# Reading a nanobody interface on an EF-Tu-like domain

A lone tyrosine, flanked by an aspartate and a phenylalanine on one strand, marks the site examined here. The target is a translation elongation factor EF-Tu-like domain-containing protein, possibly just one domain of it, and the binder is a 125-residue nanobody.

Target sequence: MPEEKIGSVFDYFAKIGVAAVRIEEGTLRVGDTIHIKGHTTDFTQQVTSMQIEKQPVEEAKPGDEVGIKVEDRVRRGDKVYKVIE

Starting binder: QVQLVESGGGLVQTGGSLRLSCAASGRTSSISAMGWFRQAPGKEREFVSSILWTLGNTFYANSVKGRFTISRDNAKNTVYLQMNSLKAEDTAVYYCAATVRFGADIDDPSEYSYWGQGTQVTVSS

Predicted complex (target, then binder):
Amino acid sequence: MPEEKIGSVFDYFAKIGVAAVRIEEGTLRVGDTIHIKGHTTDFTQQVTSMQIEKQPVEEAKPGDEVGIKVEDRVRRGDKVYKVIE
Amino acid sequence: QVQLVESGGGLVQTGGSLRLSCAASGRTSSISAMGWFRQAPGKEREFVSSILWTLGNTFYANSVKGRFTISRDNAKNTVYLQMNSLKAEDTAVYYCAATVRFGADIDDPSEYSYWGQGTQVTVSS
Repeated sequence: MPEEKIGSVFDYFAKIGVAAVRIEEGTLRVGDTIHIKGHTTDFTQQVTSMQIEKQPVEEAKPGDEVGIKVEDRVRRGDKVYKVIE
Repeated sequence: QVQLVESGGGLVQTGGSLRLSCAASGRTSSISAMGWFRQAPGKEREFVSSILWTLGNTFYANSVKGRFTISRDNAKNTVYLQMNSLKAEDTAVYYCAATVRFGADIDDPSEYSYWGQGTQVTVSS
């Protein structure tokens, strides 16, 4: 499956199951499929919600720092890829 | 190295309001979350409220939900605690704290490495 690196994880909040992701390239939308990968992390999920400054958003662009609901624990520096197709 | 300075404490009657401020300086880009904790005489420091530095999500102890509001001014690196409908049991020294830890429990004081000196809030009848 082709993938495009779109950003990386810089924080994680277990109480709410949210990863803080810095978007570096491309555009991420609610409904997209992402692959989160690092030394101890490797899973794929759909983006079910995103927020910027605690406000729900449908789209995130390079330079945005977004909260993404995640299905599993992530680590600092984990890479986030958008699955194409 | 983060320095925190609180202000805004004082004496207020039951039902009144106060607004606390906490100005952060130093390496503020490393902050993951900031929070308010309080300590009454003879008691352990307890969680009041916290805010995620970048994402802006807010958290409250059950005893203050609906009465207290935490907010952040990104331009000033300052966190505020608006305290409304104050009660006698809110009397305490209020401390501002910051954590730089990835994935910290934002309501656990042991997760916070940087603390202000505290500001007294006294609620009288």

All structures and effects come from a model's prediction and scoring of the interface, and none has been confirmed by experiment. Numbering runs sequentially along each chain, not by an antibody scheme. Every substitution is made in the binder, and each variant is built on and compared with the running best, initially the starting design.

## Phe59→Leu

Phe59, in the binder's CDR2 loop, rests against target Ile16. What happens when leucine replaces the ring?

Prediction: The variant binds more weakly in the model and is set aside. Leu59 only grazes target Lys15 and Ile16, suggesting that it lacks the reach and breadth to cover the isoleucine.

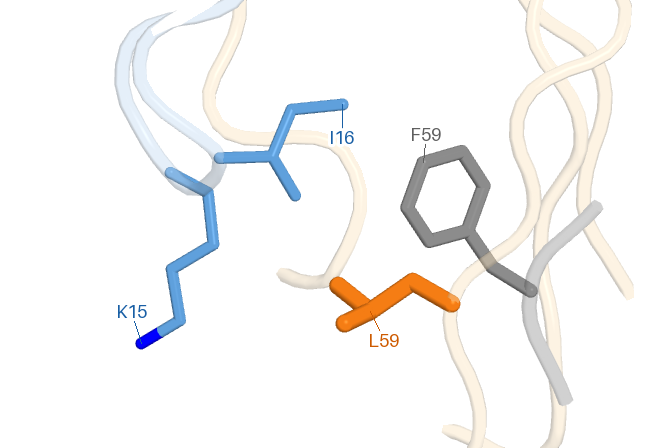
Phe59→Leu beside target Lys15 and Ile16, with the old side chain in gray, the new one in orange and target residues in blue. Throughout, dashed lines are the polar contacts of just the one model drawn; some don't hold up in repeat predictions, and the text doesn't count them.

## Thr54→Ile

Thr54 in CDR2 lies against target Phe10 and Glu65. How does isoleucine fare there?

Prediction: The substitution is expected to enhance affinity and joins the running best. Ile54 touches the same partners. It keeps threonine's branched shape while trading the hydroxyl for hydrocarbon, which probably suits the Phe10 ring.

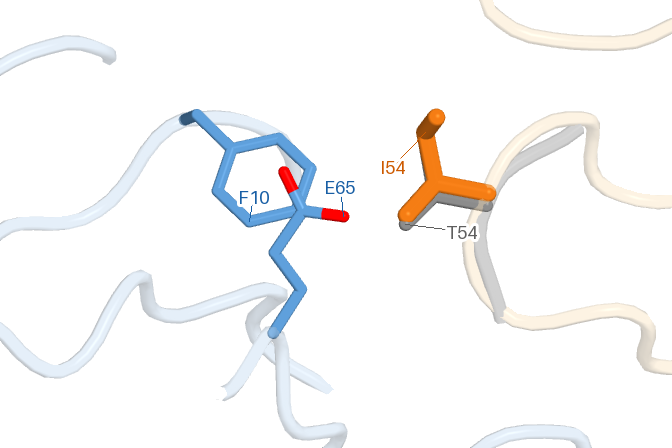
Thr54→Ile with target Phe10 and Glu65.

## Asn57→Thr

Asn57 in CDR2 makes a hydrogen bond to target Gln51. Can threonine, also polar, take its place?

Prediction: This variant is far less likely to bind, by the model, and is dropped. It cannot be placed reliably on the target, so its contacts are unknown. A short, branched side chain may be a poor stand-in for the amide.

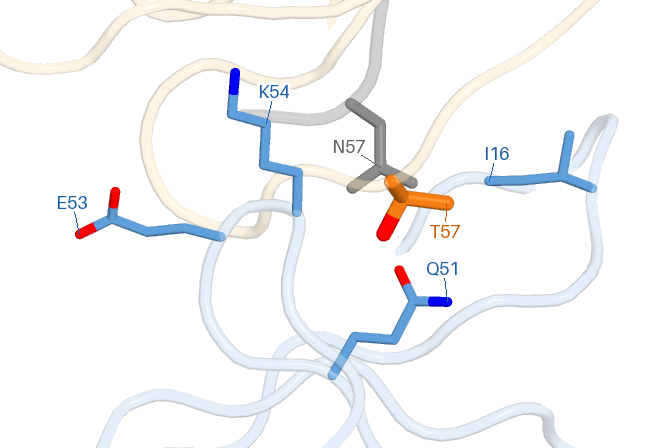
Asn57→Thr with target Ile16, Gln51, Glu53 and Lys54.

## Phe59→His

The binder's Phe59 covers target Ile16. What does a smaller, more polar ring do?

Prediction: Histidine is expected to reduce affinity sharply, so phenylalanine stays. His59 still meets Ile16, but the backbone hydrogen bond from binder Gly103 to target Asp11 disappears. Together with the leucine result, this suggests a preference for a large, nonpolar ring.

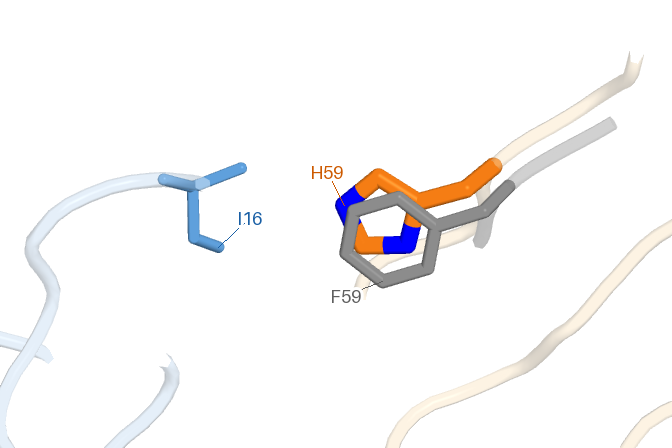
Phe59→His with target Ile16.

## Gly103→Asn

Gly103 in CDR3 uses its backbone to hydrogen-bond with target Asp11 and with the backbone of target Tyr12. What follows from giving it a side chain?

Prediction: The variant is predicted to bind more tightly and becomes the running best, now carrying Thr54→Ile + Gly103→Asn. Asn103 keeps both bonds, leans on Tyr12 and adds a hydrogen bond to the backbone of target Ala14. The gain likely comes from extending the interface while preserving the backbone pairing.

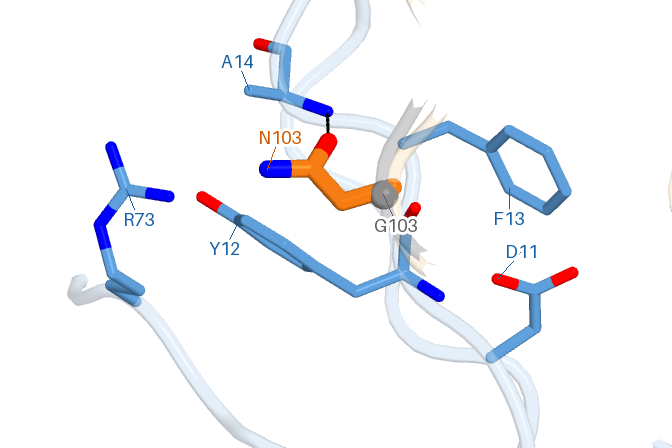
Gly103→Asn with target Asp11, Tyr12, Phe13, Ala14 and Arg73.

## Ile54→Leu

The binder's Ile54 contacts target Phe10 and Glu65. How does its isomer compare?

Prediction: Leucine is far inferior by the score, and isoleucine remains. Leu54 touches Phe10 but not Glu65, and neighboring binder Leu55 loses target Ala20. Moving the branch outward by one carbon seems to disturb how the loop sits, so hydrophobicity alone is not enough.

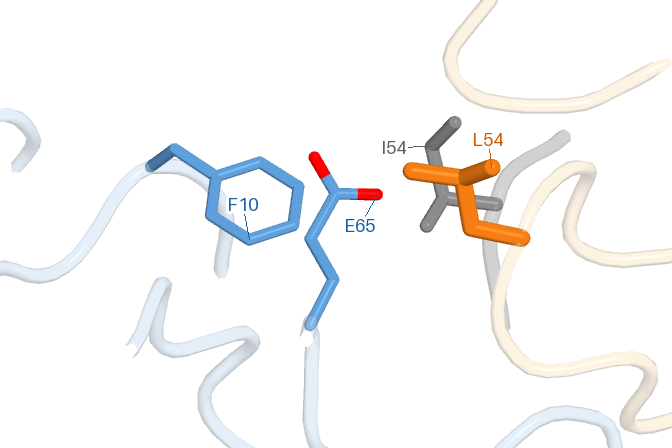
Ile54→Leu with target Phe10 and Glu65.

## Phe102→Leu

Phe102 in CDR3 nestles among target Val9, Phe10, Asp11, Tyr12, Val74, Arg75 and Arg76. Does leucine suit this pocket?

Prediction: Binding becomes much less likely, by the model, and the variant is discarded. No dependable arrangement of the complex emerges. A plausible reading is that leucine underfills a space shaped for a flat ring.

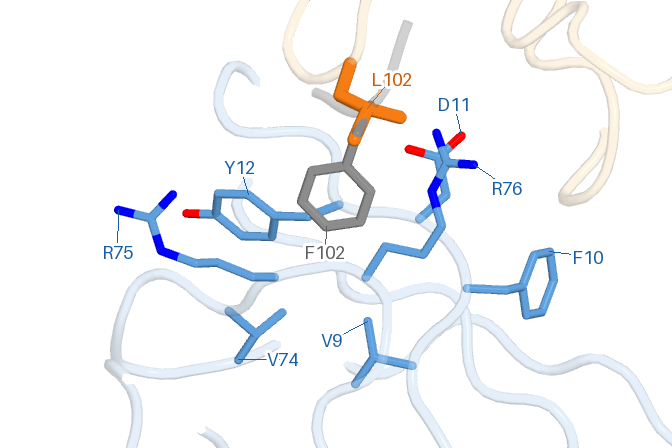
Phe102→Leu with target Val9, Phe10, Asp11, Tyr12, Val74, Arg75 and Arg76.

## Ile54→Arg

Binder Ile54 sits between the ring of target Phe10 and the acidic Glu65. What does a long, positive side chain do here?

Prediction: Expected affinity is about the same, so the running best keeps Ile54. Arg54 retains the Phe10 contact and forms a salt bridge with Glu65, but it also approaches target Arg22. Attraction and repulsion may roughly cancel.

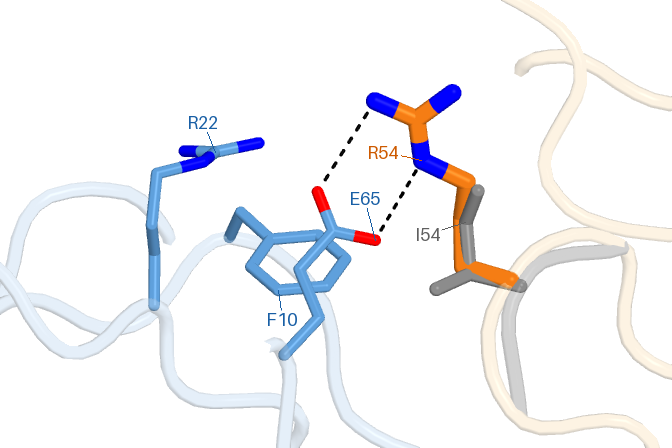
Ile54→Arg with target Phe10, Arg22 and Glu65.

## Val100→Ile

Val100 in CDR3 only brushes target Arg76. What does an extra carbon change?

Prediction: The variant is level with the running best by the score and is not adopted. Ile100 is just as marginal a neighbor of Arg76, so the added bulk apparently finds nothing to cover.

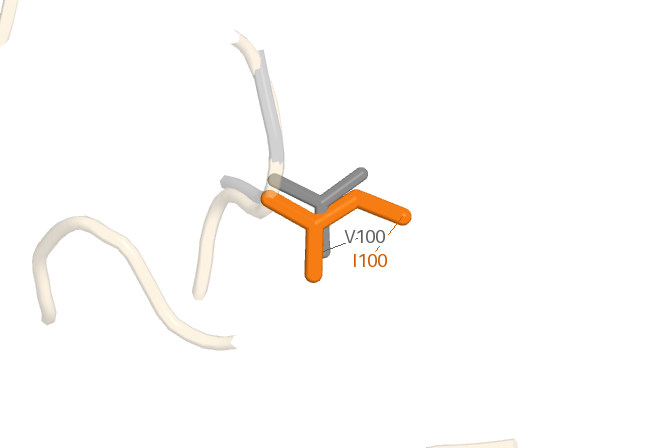
Val100→Ile, with no target residue close enough to be drawn.

## Leu55→Phe

Leu55 in CDR2 fits against target Phe13, Ala20 and Gly67, and its backbone hydrogen-bonds to that of target Lys54. How does a larger hydrophobic residue fare?

Prediction: The variant is predicted to bind much more weakly, and leucine is retained. Phe55 keeps those nonpolar contacts and also reaches target Val66, but the backbone bond is gone. The ring may push the loop out of register, costing more than the added contact returns.

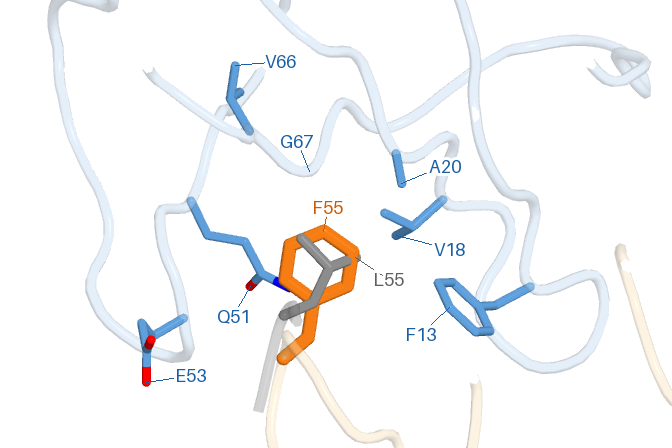
Leu55→Phe with target Phe13, Val18, Ala20, Gln51, Glu53, Val66 and Gly67.

## Phe102→Met

The binder's Phe102 occupies the pocket between target residues Val9 to Tyr12 and Val74 to Arg76. Can flexible methionine play the part?

Prediction: A steep drop in affinity is expected, so Phe102 stays. As with leucine, the model finds no trustworthy placement. Both results suggest that the pocket needs the size and rigid face of a ring.

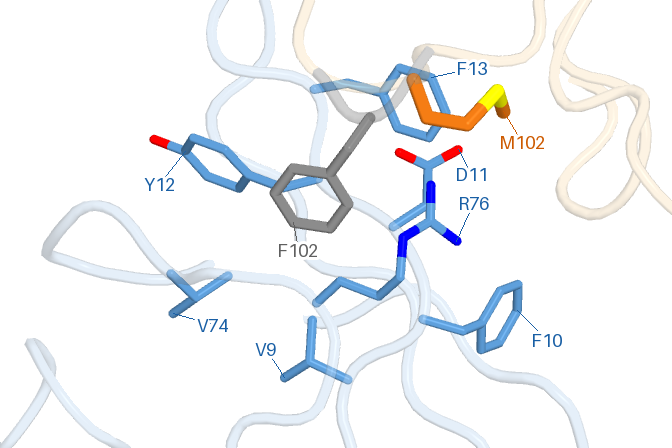
Phe102→Met, laid onto the earlier design's pose, with target Val9, Phe10, Asp11, Tyr12, Phe13, Val74 and Arg76.

## Asp107→Thr

Asp107 in CDR3 forms a salt bridge with target Lys15. What happens without the charge?

Prediction: The variant is about as likely to bind, by the model, and the running best is unchanged. Thr107 rests against Lys15 instead. That contact may compensate, or the salt bridge may contribute little, as is common near solvent.

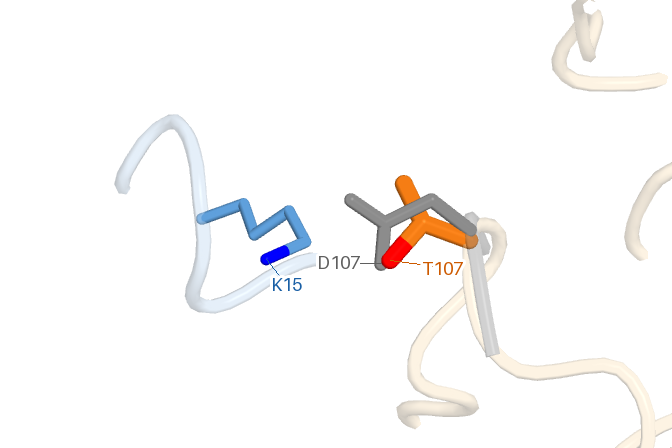
Asp107→Thr with target Lys15.

## Asn57→Leu

Binder Asn57 hydrogen-bonds to target Gln51. What about a nonpolar residue of similar shape?

Prediction: Leucine is expected to reduce affinity and is not kept. Leu57 lies along target Lys54, but the Gln51 bond is lost, as is the contact between binder Leu55 and target Phe13. The new packing seems to repay only part of the cost.

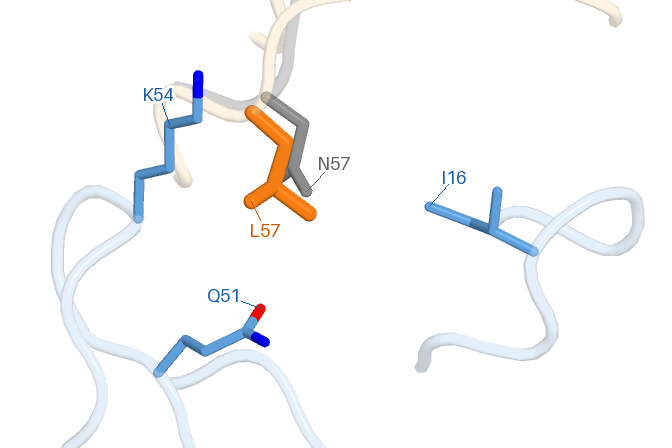
Asn57→Leu with target Ile16, Gln51 and Lys54.

## Asn57→Ser

The amide of binder Asn57 reaches target Gln51. Can a small hydroxyl do the same?

Prediction: By the score, serine is far inferior, and Asn57 remains. Ser57 merely skims target Gln51 and Lys54. Binder Asp105 gains contact with target Lys15, while binder Leu55 loses target Phe13. Serine is probably too short either to bond or to pack here.

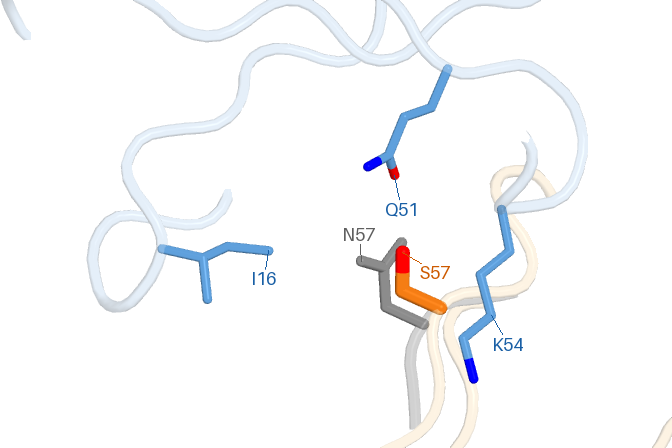
Asn57→Ser with target Ile16, Gln51 and Lys54.

## Asn57→Asp

Asn57 offers target Gln51 a neutral hydrogen-bonding partner. How does its charged counterpart behave?

Prediction: Much weaker binding is predicted, and the variant is dropped. Asp57 makes only glancing contact with target Ile16, Gln51 and Lys54, without a hydrogen bond or salt bridge. Losing the amide's donor group and leaving a charge unpaired may both hurt.

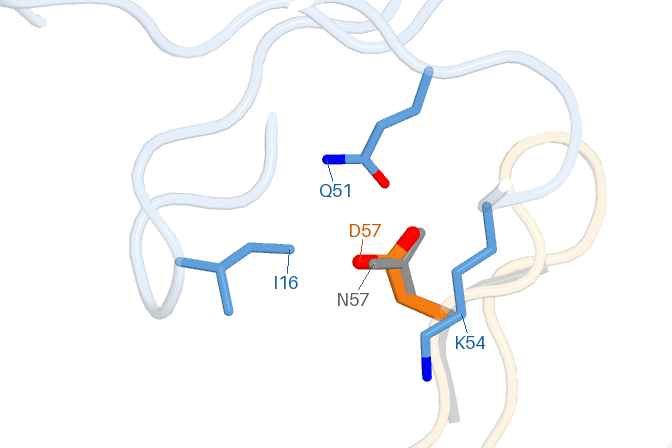
Asn57→Asp with target Ile16, Gln51 and Lys54.

## Ser32→Ala

Ser32 in CDR1 hydrogen-bonds to target Asp11. What is the effect of removing its hydroxyl?

Prediction: The substitution is expected to reduce affinity greatly, so serine stays. Ala32 hardly meets Asp11 and cannot bond to it through its side chain. The aspartate probably pays a high price for losing a polar partner within the interface.

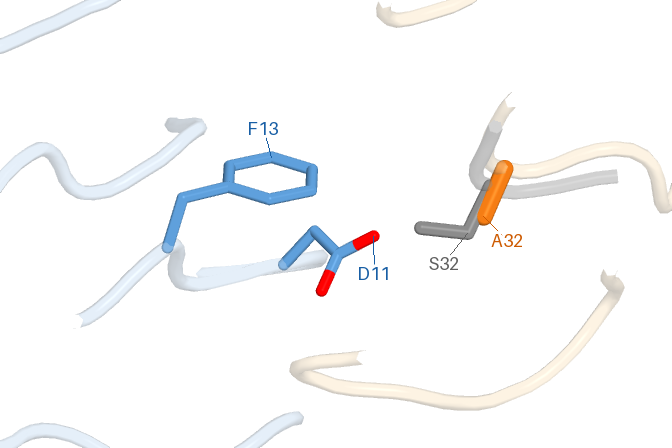
Ser32→Ala with target Asp11 and Phe13.

## Gly56→Leu

Gly56 in CDR2 has only faint contact with target Lys54. What does a bulky side chain do in this spot?

Prediction: The variant is predicted to bind more tightly and becomes the running best. Leu56 settles against target Glu53, while the hydrogen bond from binder Asn57 to target Gln51 disappears. The added packing presumably outweighs that loss, which suggests the bond alone does not explain the preference for Asn57.

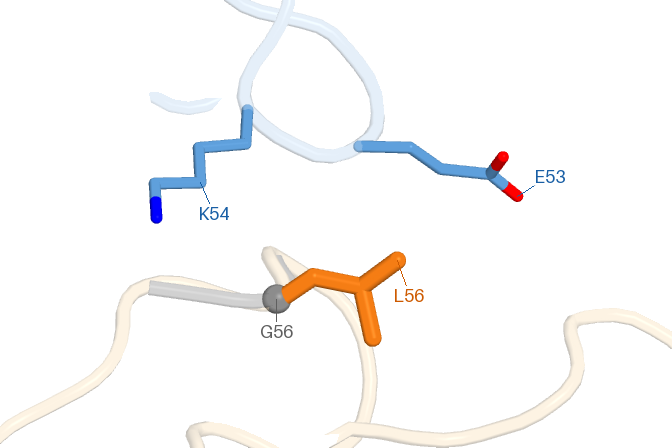
Gly56→Leu with target Glu53 and Lys54.

## The overall best design

The best design combines Thr54→Ile + Gly56→Leu + Gly103→Asn. It is predicted to bind far more tightly than the starting design, and its interface is modelled with confidence. It also shows hydrogen bonds absent at the start, from binder Thr58 to target Lys54 and from framework Asn74 to target Glu53.

Final sequence: QVQLVESGGGLVQTGGSLRLSCAASGRTSSISAMGWFRQAPGKEREFVSSILWILLNTFYANSVKGRFTISRDNAKNTVYLQMNSLKAEDTAVYYCAATVRFNADIDDPSEYSYWGQGTQVTVSS

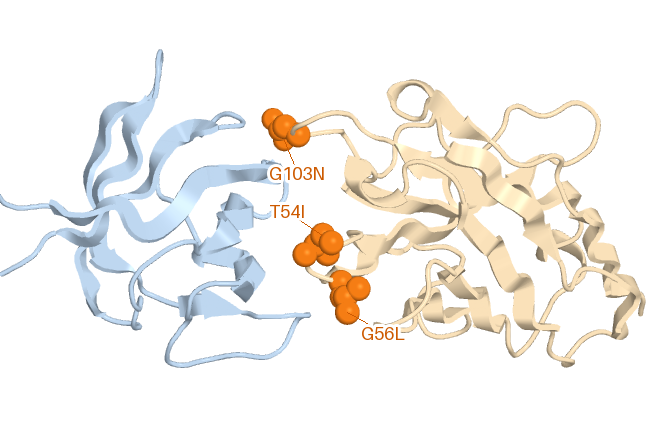
The whole final complex, with the target in pale blue, the binder in pale orange and the side chains that differ from the start as orange spheres.

## What this target wants from a binder

The predictions favor firm engagement of the target strand from Val9 to Phe13. That means phenylalanine at binder position 102 to fill the adjoining pocket, a serine hydroxyl at 32 for target Asp11, and asparagine at 103 to pair with the strand and reach target Ala14.

In CDR2 they favor closely fitted nonpolar residues: leucine at 55 against target Phe13, leucine at 56 against target Glu53, and phenylalanine at 59 over target Ile16. Binder Leu52 also contacts Phe13 but is untested. Position 54 does best with isoleucine or arginine, which both engage target Phe10 and Glu65. Asparagine is preferred at 57, though its alternatives are compared only alongside Gly56. Positions 100 and 107 tolerate the single substitution tried at each.

The predictions argue against replacing the rings at 59 and 102 with smaller or more flexible groups, putting leucine at 54, enlarging 55 to phenylalanine, removing the hydroxyl at 32, or placing a short hydroxyl-bearing, acidic or nonpolar side chain at 57.